Designing a minibinder against a YlxR family protein

How can a small protein grip a surface crowded with positive charge? The site on this target, a YlxR family protein from Anthocerotibacteraceae, mixed arginines and lysines with hydrophobic side chains and exposed backbone. Charged and polar groups give up water when buried, so an interface has to repay them with well-placed partners. Nothing here was measured: the structures were computed, and every statement about binding is a prediction.

Target sequence: MTQAPHVAENLRICLACRRKSGRDEFWRVVRVWPSHEVQLDQGMGRSAYLCPNASCLKQAQRKDRLAKVLKARVPPEVYAALWTRLQVKGQGTSAQVDRRRTDEISTNL

Starting binder, 74 residues: QPKKILVDETDYYSLYAYEEDGSIYFEINYSDGDSNWYYIDLEDIPKNMSKEEFIDMFDEDTYKYFITFLKKLQ

Backbone model:
Amino acid sequence: MTQAPHVAENLRICLACRRKSGRDEFWRVVRVWPSHEVQLDQGMGRSAYLCPNASCLKQAQRKDRLAKVLKARVPPEVYAALWTRLQVKGQGTSAQVDRRRTDEISTNL
Amino acid sequence: QPKKILVDETDYYSLYAYEEDGSIYFEINYSDGDSNWYYIDLEDIPKNMSKEEFIDMFDEDTYKYFITFLKKLQ
């Protein structure tokens, strides 16, 4: 697929620090319809954006701002995933991450 | 810079909306000086979405703000 000939800037504002930048430079956190659960990146629903750095993530966690604007609890797993992203990004070299060995998600069958 | 449109106001807050590159930004400014904000993405809203579906996806207040915003945008 080729990219479109015209690309909008798609600016967003970080919920923690008010920095304005392109949407793709932020993490998106969304309360997904129809389940109303909070998840990262994909989903239709009320959403907010965060700079991908420790300062903004800490501020958002400490002040509970995501839960307030999304009108939903933010699971600890969502924060854990964001912290993991920072560890990989901050090292400059990505290692392959083995994610196949988790059993905590198989309760819904 | 996009023009913010006032879509709700009481003694306790003012609420503005504006379109930001395919989404709508809602900013709530409280009388104590605090503020909060969130987005809805226009591409997530089908052309034939019912009021009830919109409210379930977001909430009733966001529906009201969205409709007010669209009317004032014209």

The starting binder laid its fourth strand along the target, with its Tyr39 pairing backbone to backbone with target Ser47. Its first helix lay beside target Trp33 and Gly45. Each mutant was built from, and compared with, the working design, meaning the best so far. All edits were to the binder.

1. Asp44Gln + Met57Ile was predicted to bind much more tightly. Loop residue 44 still lay against target Met44 and added hydrogen bonds to the backbone of target Gly43 and Gly45. In the first helix, Ile57 lost methionine's backbone bond to target Arg31 but rested on target Met44 as well as Trp33, plausibly a good setting for a branched hydrophobic side chain. The binder also shifted and made new contacts with target Arg46 and Lys71. Both edits entered the working design.

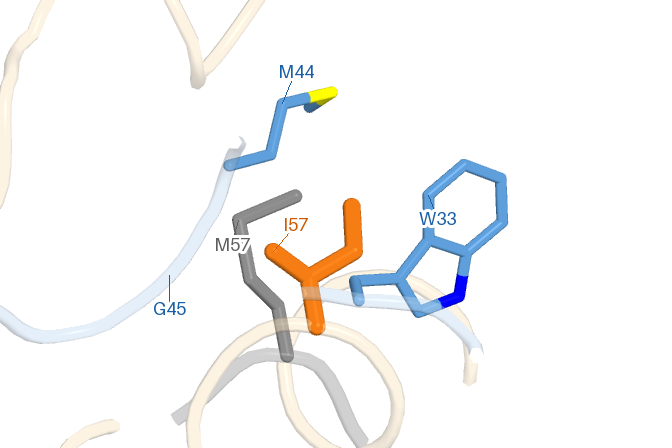
Met57Ile beside target Trp33, Met44 and Gly45, with the old side chain gray, the new one orange and target residues blue. Dashes in these pictures mark polar contacts in a single prediction; some don't hold up in repeat predictions, and the text doesn't count them.

2. Asn36Gln + Asp61Glu was expected to be a weaker binder. Each edit lengthened a side chain by one carbon. Gln36, in the fourth strand, still touched target Val69, while Glu61, in the second helix, kept the salt bridge to target Lys71 and added Arg46. Binder Ile40 lost touch with that arginine, but the contacts offered no clear explanation.

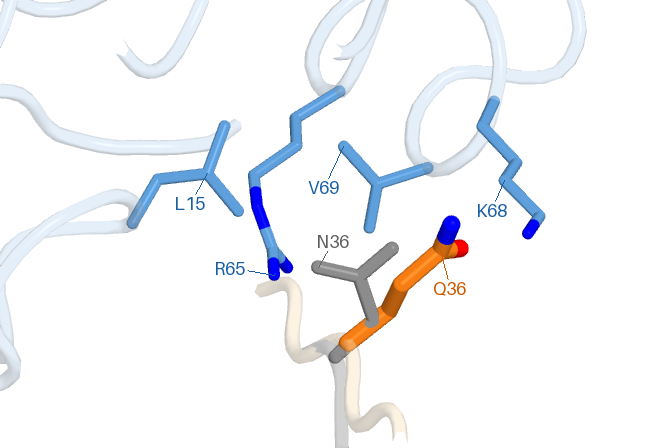
Asn36Gln with target Leu15, Arg65, Lys68 and Val69.

3. With Tyr38Asp + Phe58Tyr, the modelled interaction got much weaker. Tyr38 had spread its ring over target Arg46 and Val69, whereas aspartate offered only a salt bridge to the arginine. Tyr58 lay against target Arg46 instead of Gly45. The binder moved, and its Asp21 came away from target Asn10 and Leu11. A charge pair may have been poor compensation for aromatic packing, though either edit could have been responsible.

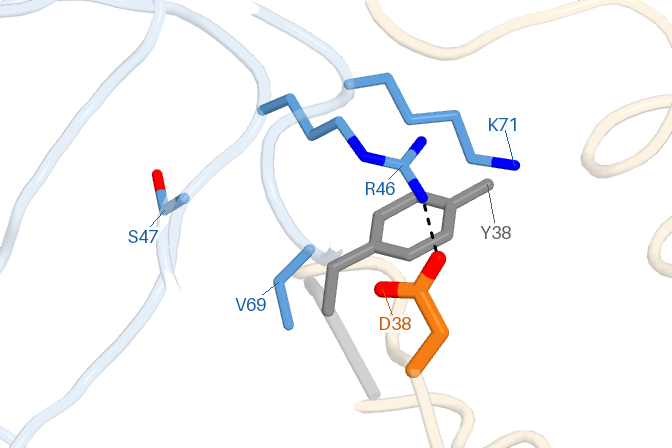
Tyr38Asp near target Arg46, Ser47, Val69 and Lys71.

4. Asn36Arg + Ile57Leu was predicted to be very harmful. Asn36 had touched target Val69, and Ile57 had covered target Trp33 and Met44. The mutant could not be placed reliably, so its contacts were unknown. Repulsion between the new arginine and target Arg65 or Lys68 was one possibility, and a poorer fit of leucine another.

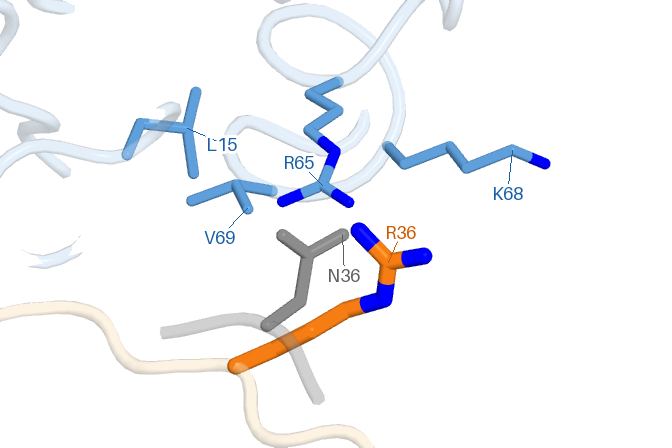
Asn36Arg amid target Leu15, Arg65, Lys68 and Val69.

5. Gln44Arg left predicted binding about the same. Arginine gave up the bonds to the target's Gly43 and Gly45 backbone and sat near the like charges of target Arg23 and Arg28. Meanwhile, binder Asp41 bonded to target Ser47 and Tyr49, and binder Glu43 paired with target Arg23, perhaps offsetting the cost. The working design kept glutamine.

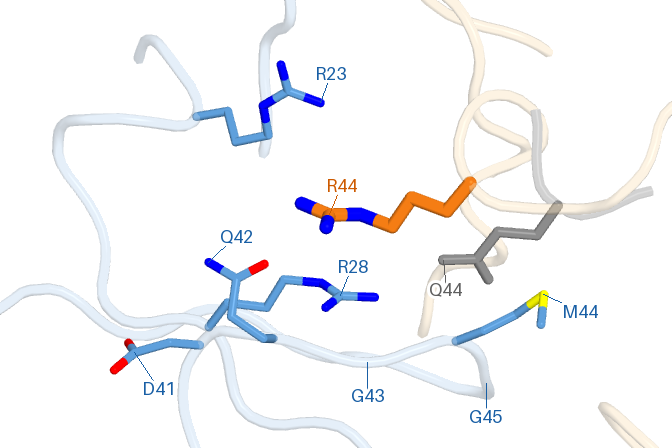
Gln44Arg near target Arg23, Arg28, Gly43, Met44 and Gly45.

6. Asp21Gly + Phe58Leu was expected to be a far weaker binder. The loop aspartate had hydrogen-bonded to the backbone of target Asn10 and Leu11; glycine made only a backbone link to target Glu9. Leu58 kept its backbone bond to target Arg31 but traded target Gly45 for Arg46. Glycine leaves room for a flat ring to approach closely, so losing phenylalanine may have mattered alongside losing the carboxylate.

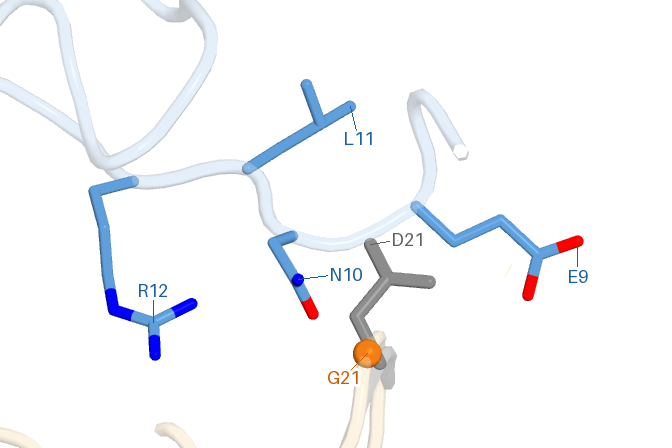
Asp21Gly alongside target Glu9, Asn10, Leu11 and Arg12.

7. Asn36Tyr + Tyr38Glu + Asp56Trp + Thr62Tyr was predicted to bind far more weakly. The original residues had contacted target Val69, Arg46, Trp33 and His36, and no trustworthy complex emerged for their replacements. Three small side chains became bulky while Tyr38 lost its ring, so crowding and lost packing were both plausible.

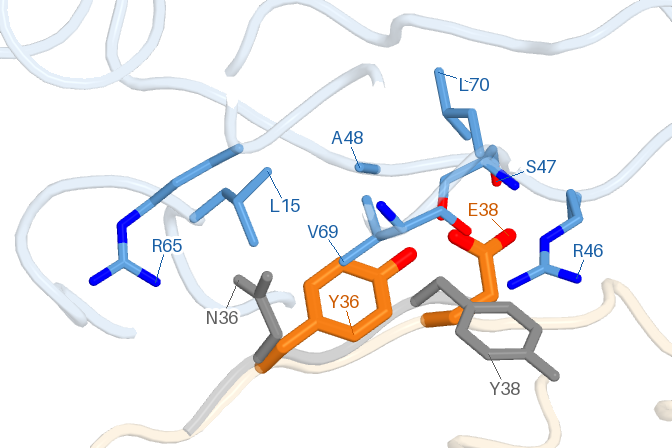
Asn36Tyr and Tyr38Glu, overlaid on the earlier design's pose, near target Leu15, Arg46, Arg65 and Val69.

8. Trp37Ile + Gln44Asp was predicted to be harmless, with no clear gain. Isoleucine still met target Ile13 and Arg18 but lost tryptophan's contacts with target Cys14, Leu15 and the Ile13 backbone. Asp44 retained only target Met44. Binder Glu27 gained a salt bridge to target Arg18, which may have compensated. The large ring looked dispensable, but neither edit was adopted.

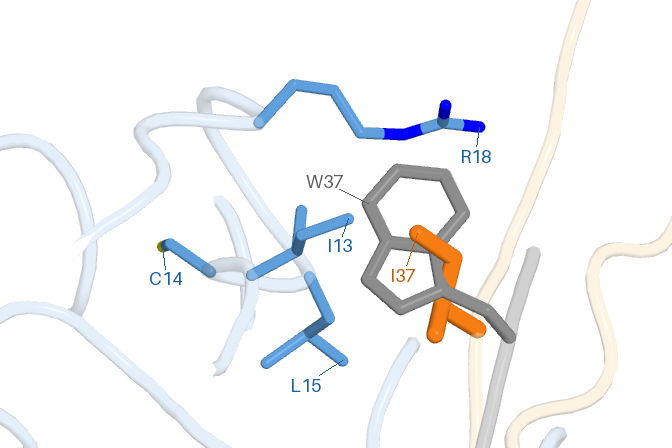
Trp37Ile facing target Ile13, Cys14, Leu15 and Arg18.

9. For Asp21Tyr + Tyr38Asp, the modelled interaction got far weaker, and the binder's position became uncertain. The edits removed the carboxylate that had bonded to the backbone of target Asn10 and Leu11, along with the ring covering target Arg46 and Val69. Every mutant with an acid at position 38 had fared badly, though always with other edits present.

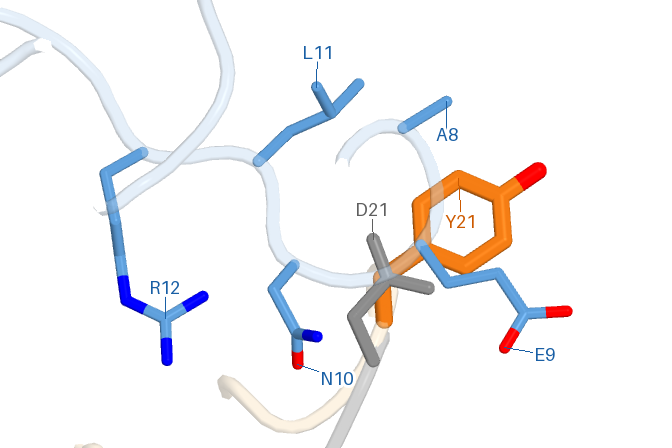
Asp21Tyr beside target Glu9, Asn10, Leu11 and Arg12.

10. Asp34Ser + Thr62Val was predicted to bind much more weakly. Asp34, in the fourth strand, had formed a salt bridge with target Arg65, whereas serine only grazed target Arg18. Valine resembles threonine in shape but lacks the hydroxyl that had bonded to target Arg46. Depriving these arginines of polar partners was a likely cost, though each edit's share was unknown.

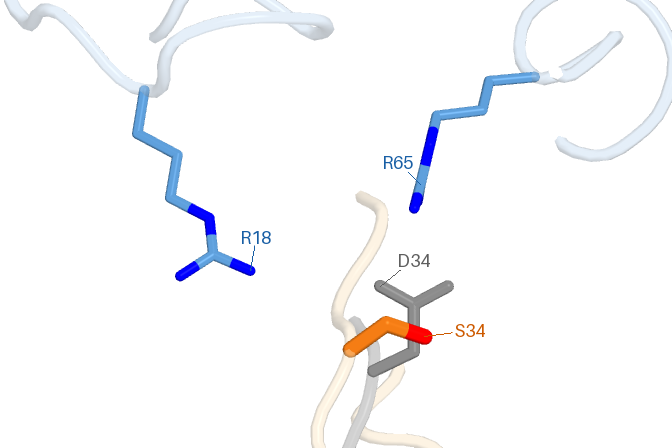
Asp34Ser with target Arg18 and Arg65.

11. Asp34Glu + Tyr39Glu + Asp56Ser + Ile57Leu was expected to be a weaker binder. Tyr39 had lain against target Arg12 and Tyr49 while bonding to the backbone of target Ile13 and Ser47. In the repositioned mutant, Glu39 met target Arg65 and Val69 instead, and Glu34 left target Arg65 for Arg12, Arg23 and Tyr49. Residues 56 and 57 both left target Trp33. New salt bridges apparently could not replace the original fit.

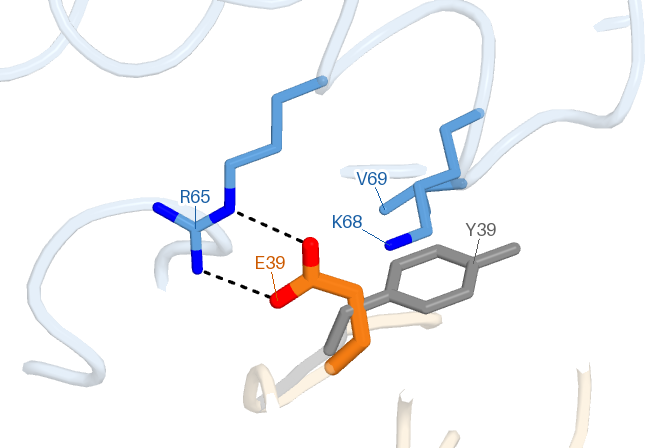
Tyr39Glu near target Arg65, Lys68 and Val69, with the old binder overlaid on the new pose.

12. Asp56Gln was predicted to be helpful. This first-helix residue kept its backbone bond to target His36 but lost the hydrogen bond to target Trp33. Elsewhere, binder Ser23 gained a bond to target Arg12, and binder Thr62 lost one to target Arg46. The contacts did not explain the gain, although glutamine generally suits helices better than aspartate does. The edit joined the working design.

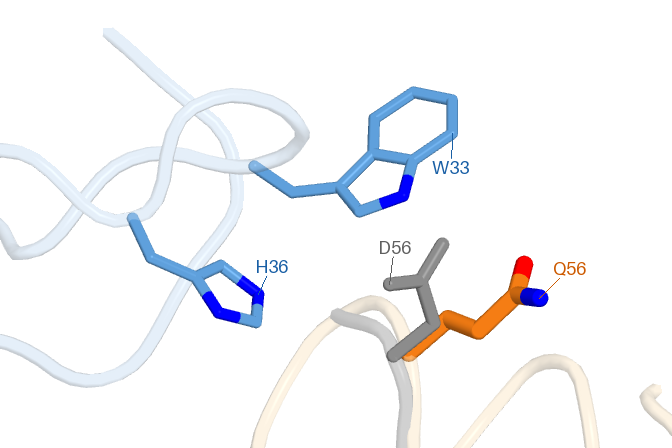
Asp56Gln next to target Trp33 and His36.

13. Tyr25Phe + Gln44Asp was expected to be a stronger binder. In the third strand, Tyr25 had rested on target Ile13, while phenylalanine merely brushed target Leu11 and Arg12. Asp44 kept target Met44 without glutamine's backbone bonds. Binder Gly33 and Asp34 engaged target Arg18, and binder Trp37 lost contacts. Since Gln44Asp had also appeared in the neutral eighth mutant, the gain might have come from Phe25, but neither edit was tested alone. Both were carried forward.

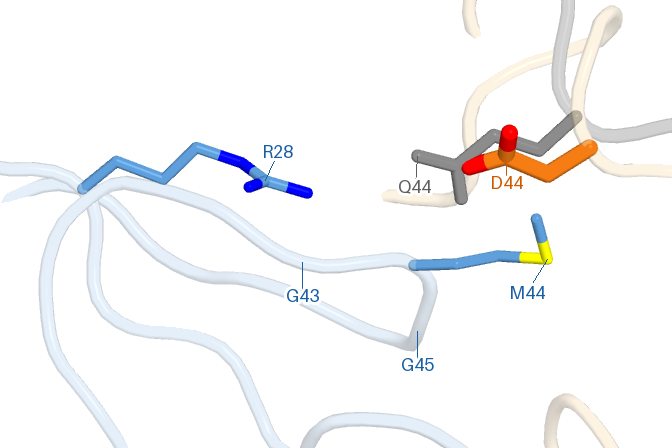
Gln44Asp by target Arg28, Gly43, Met44 and Gly45.

14. Asp11Asn was predicted to be harmful. Neither side chain made lasting contact with the target, yet bonds rearranged elsewhere: binder Ser23 and Gly33 released target Arg12 and Arg18, while binder Glu27 and Asn36 found target Arg18 and Arg65. Weaker long-range attraction to the basic surface, or a subtle change in the binder's fold, could have contributed.

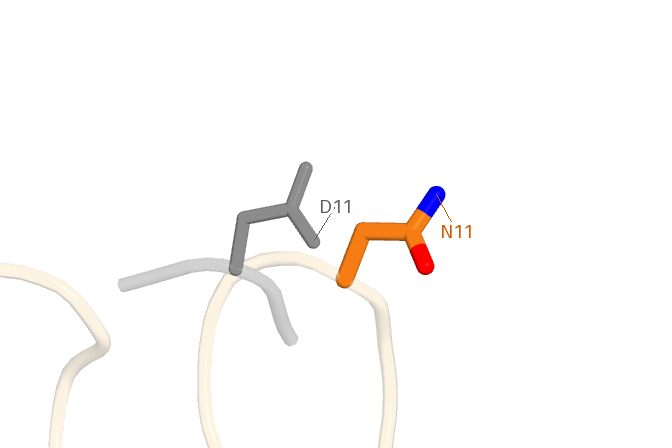
Asp11Asn, with no target residue close enough to be drawn.

15. With Glu19Ile + Trp37Ile + Leu42Lys + Thr62Ser, the modelled interaction got stronger. Position 19 stayed clear of the target. Ile37 nestled against target Ile13 and Leu15, where tryptophan had met Ile13 and Arg18, an apparently better hydrophobic match. Lys42 gave its loop a hydrogen bond to target Asn10, while Ser62 only skimmed target Arg46, to which threonine had bonded in this comparison. Binder Asp41 and Glu43 also paired with target Arg23. No edit could be credited alone, and all four entered the working design.

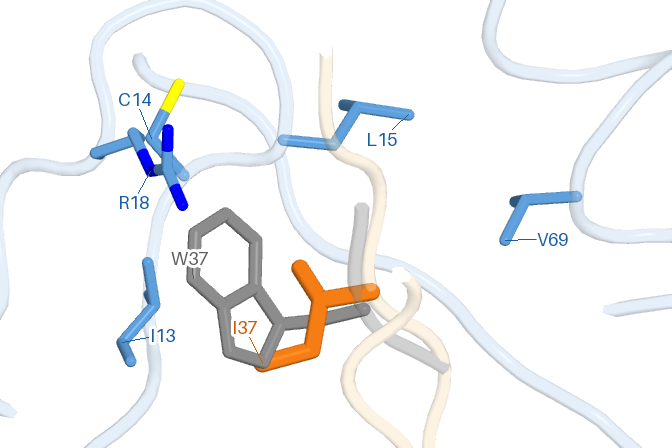
Trp37Ile among target Ile13, Cys14, Leu15, Arg18 and Val69.

16. Ile28Ser + Phe58Gln was predicted to bind far more weakly, in a different orientation. Phe58 had lain on target Gly45 with its backbone bonded to target Arg31; Gln58 bonded to target Arg18 instead. Ile28, in the third strand, had only grazed target Val69, and serine lost even that. Replacing two hydrophobic residues with polar ones may have disturbed the binder's core as well as its interface.

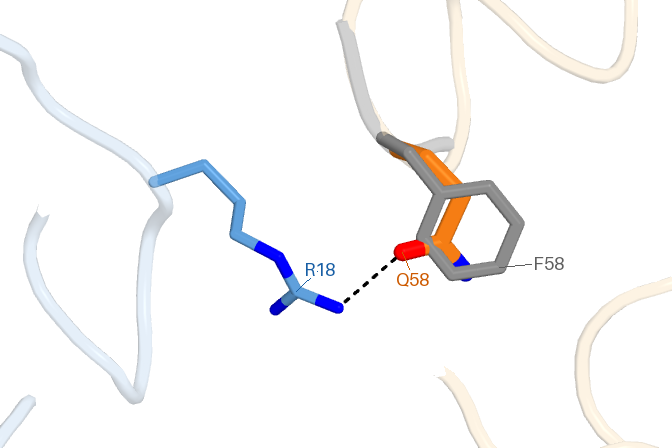
Phe58Gln and target Arg18, with the old binder overlaid on the new pose.

17. Tyr18Leu + Tyr39Phe + Glu43Gln + Asp44Ser was expected to be a much weaker binder, and no dependable placement was found. Tyr18 had made only glancing contact with target Ile13. The other edits removed the hydroxyl that probably bonded to the target's Ile13 backbone and the acids paired with target Arg23 and Arg28. Those losses may have added up.

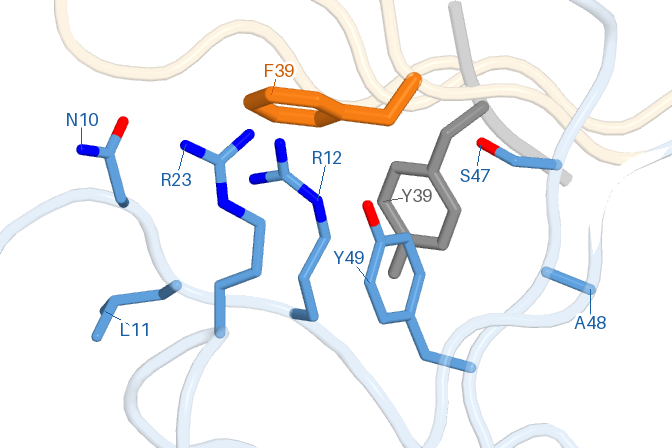
Tyr39Phe, overlaid on the earlier design's pose, near target Arg12, Ser47, Ala48 and Tyr49.

18. Asp21His + Lys42Ser was predicted to be very harmful. Both original loop residues had hydrogen-bonded to target Asn10. Histidine leaned on target Leu11 instead, and serine touched target Met44. Leaving the Asn10 region without those partners was a plausible cause.

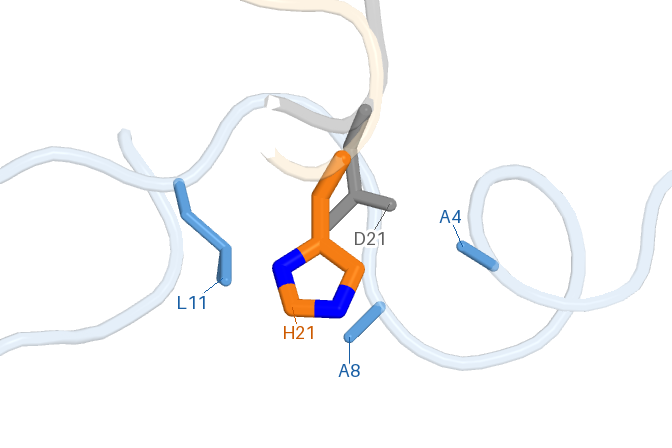
Asp21His near target Ala4, Ala8 and Leu11, with the old binder overlaid on the new pose.

The best design overall was mutant 15, predicted to bind much more tightly than the start through a confidently modelled interface. It carried Glu19Ile + Tyr25Phe + Trp37Ile + Leu42Lys + Asp56Gln + Met57Ile + Thr62Ser, with position 44 back at aspartate.

Final binder: QPKKILVDETDYYSLYAYIEDGSIFFEINYSDGDSNIYYIDKEDIPKNMSKEEFIQIFDEDSYKYFITFLKKLQ

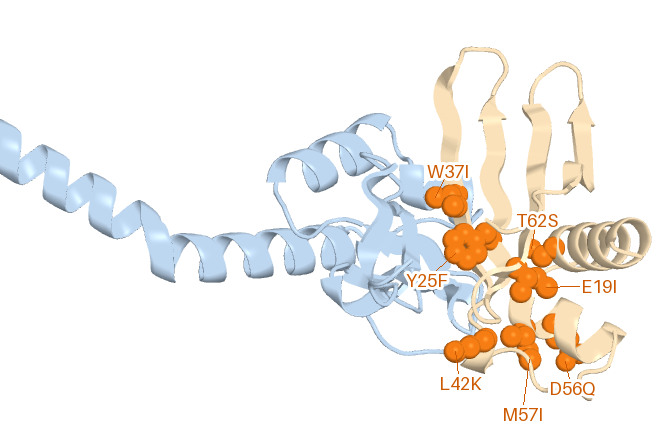
The whole final complex, with the target pale blue, the binder pale orange and side chains that differ from the start as orange spheres.

The predictions favored a close-fitting hydrophobic and aromatic center, although most evidence came from combined edits. On the binder's fourth strand, that meant Tyr38 over target Arg46 and Val69, Tyr39 against target Arg12 and Tyr49 with its bonds to the target backbone, and a hydrophobic residue at 37 near target Ile13. In the first helix, they favored Ile57 on target Trp33 and Met44, Phe58 on target Gly45, and glutamine over aspartate at 56.

Around that center, the predictions favored well-placed polar partners: binder Asp21 and Lys42 at target Asn10, binder Asn36 and Asp34 at target Arg65, and acids at 41, 43, 59 and 61 facing target Arg12, Arg23, Arg28, Arg31, Arg46 and Lys71. Position 44 tolerated aspartate, glutamine or arginine. The changes to avoid were those found in mutants predicted to be weaker: replacing Asp21, Tyr38, Tyr39 or Phe58, enlarging Asn36, putting leucine at 57, or neutralizing Asp11 or Asp34. Even on so basic a surface, the predictions never favored trading a fitted ring for an extra acid.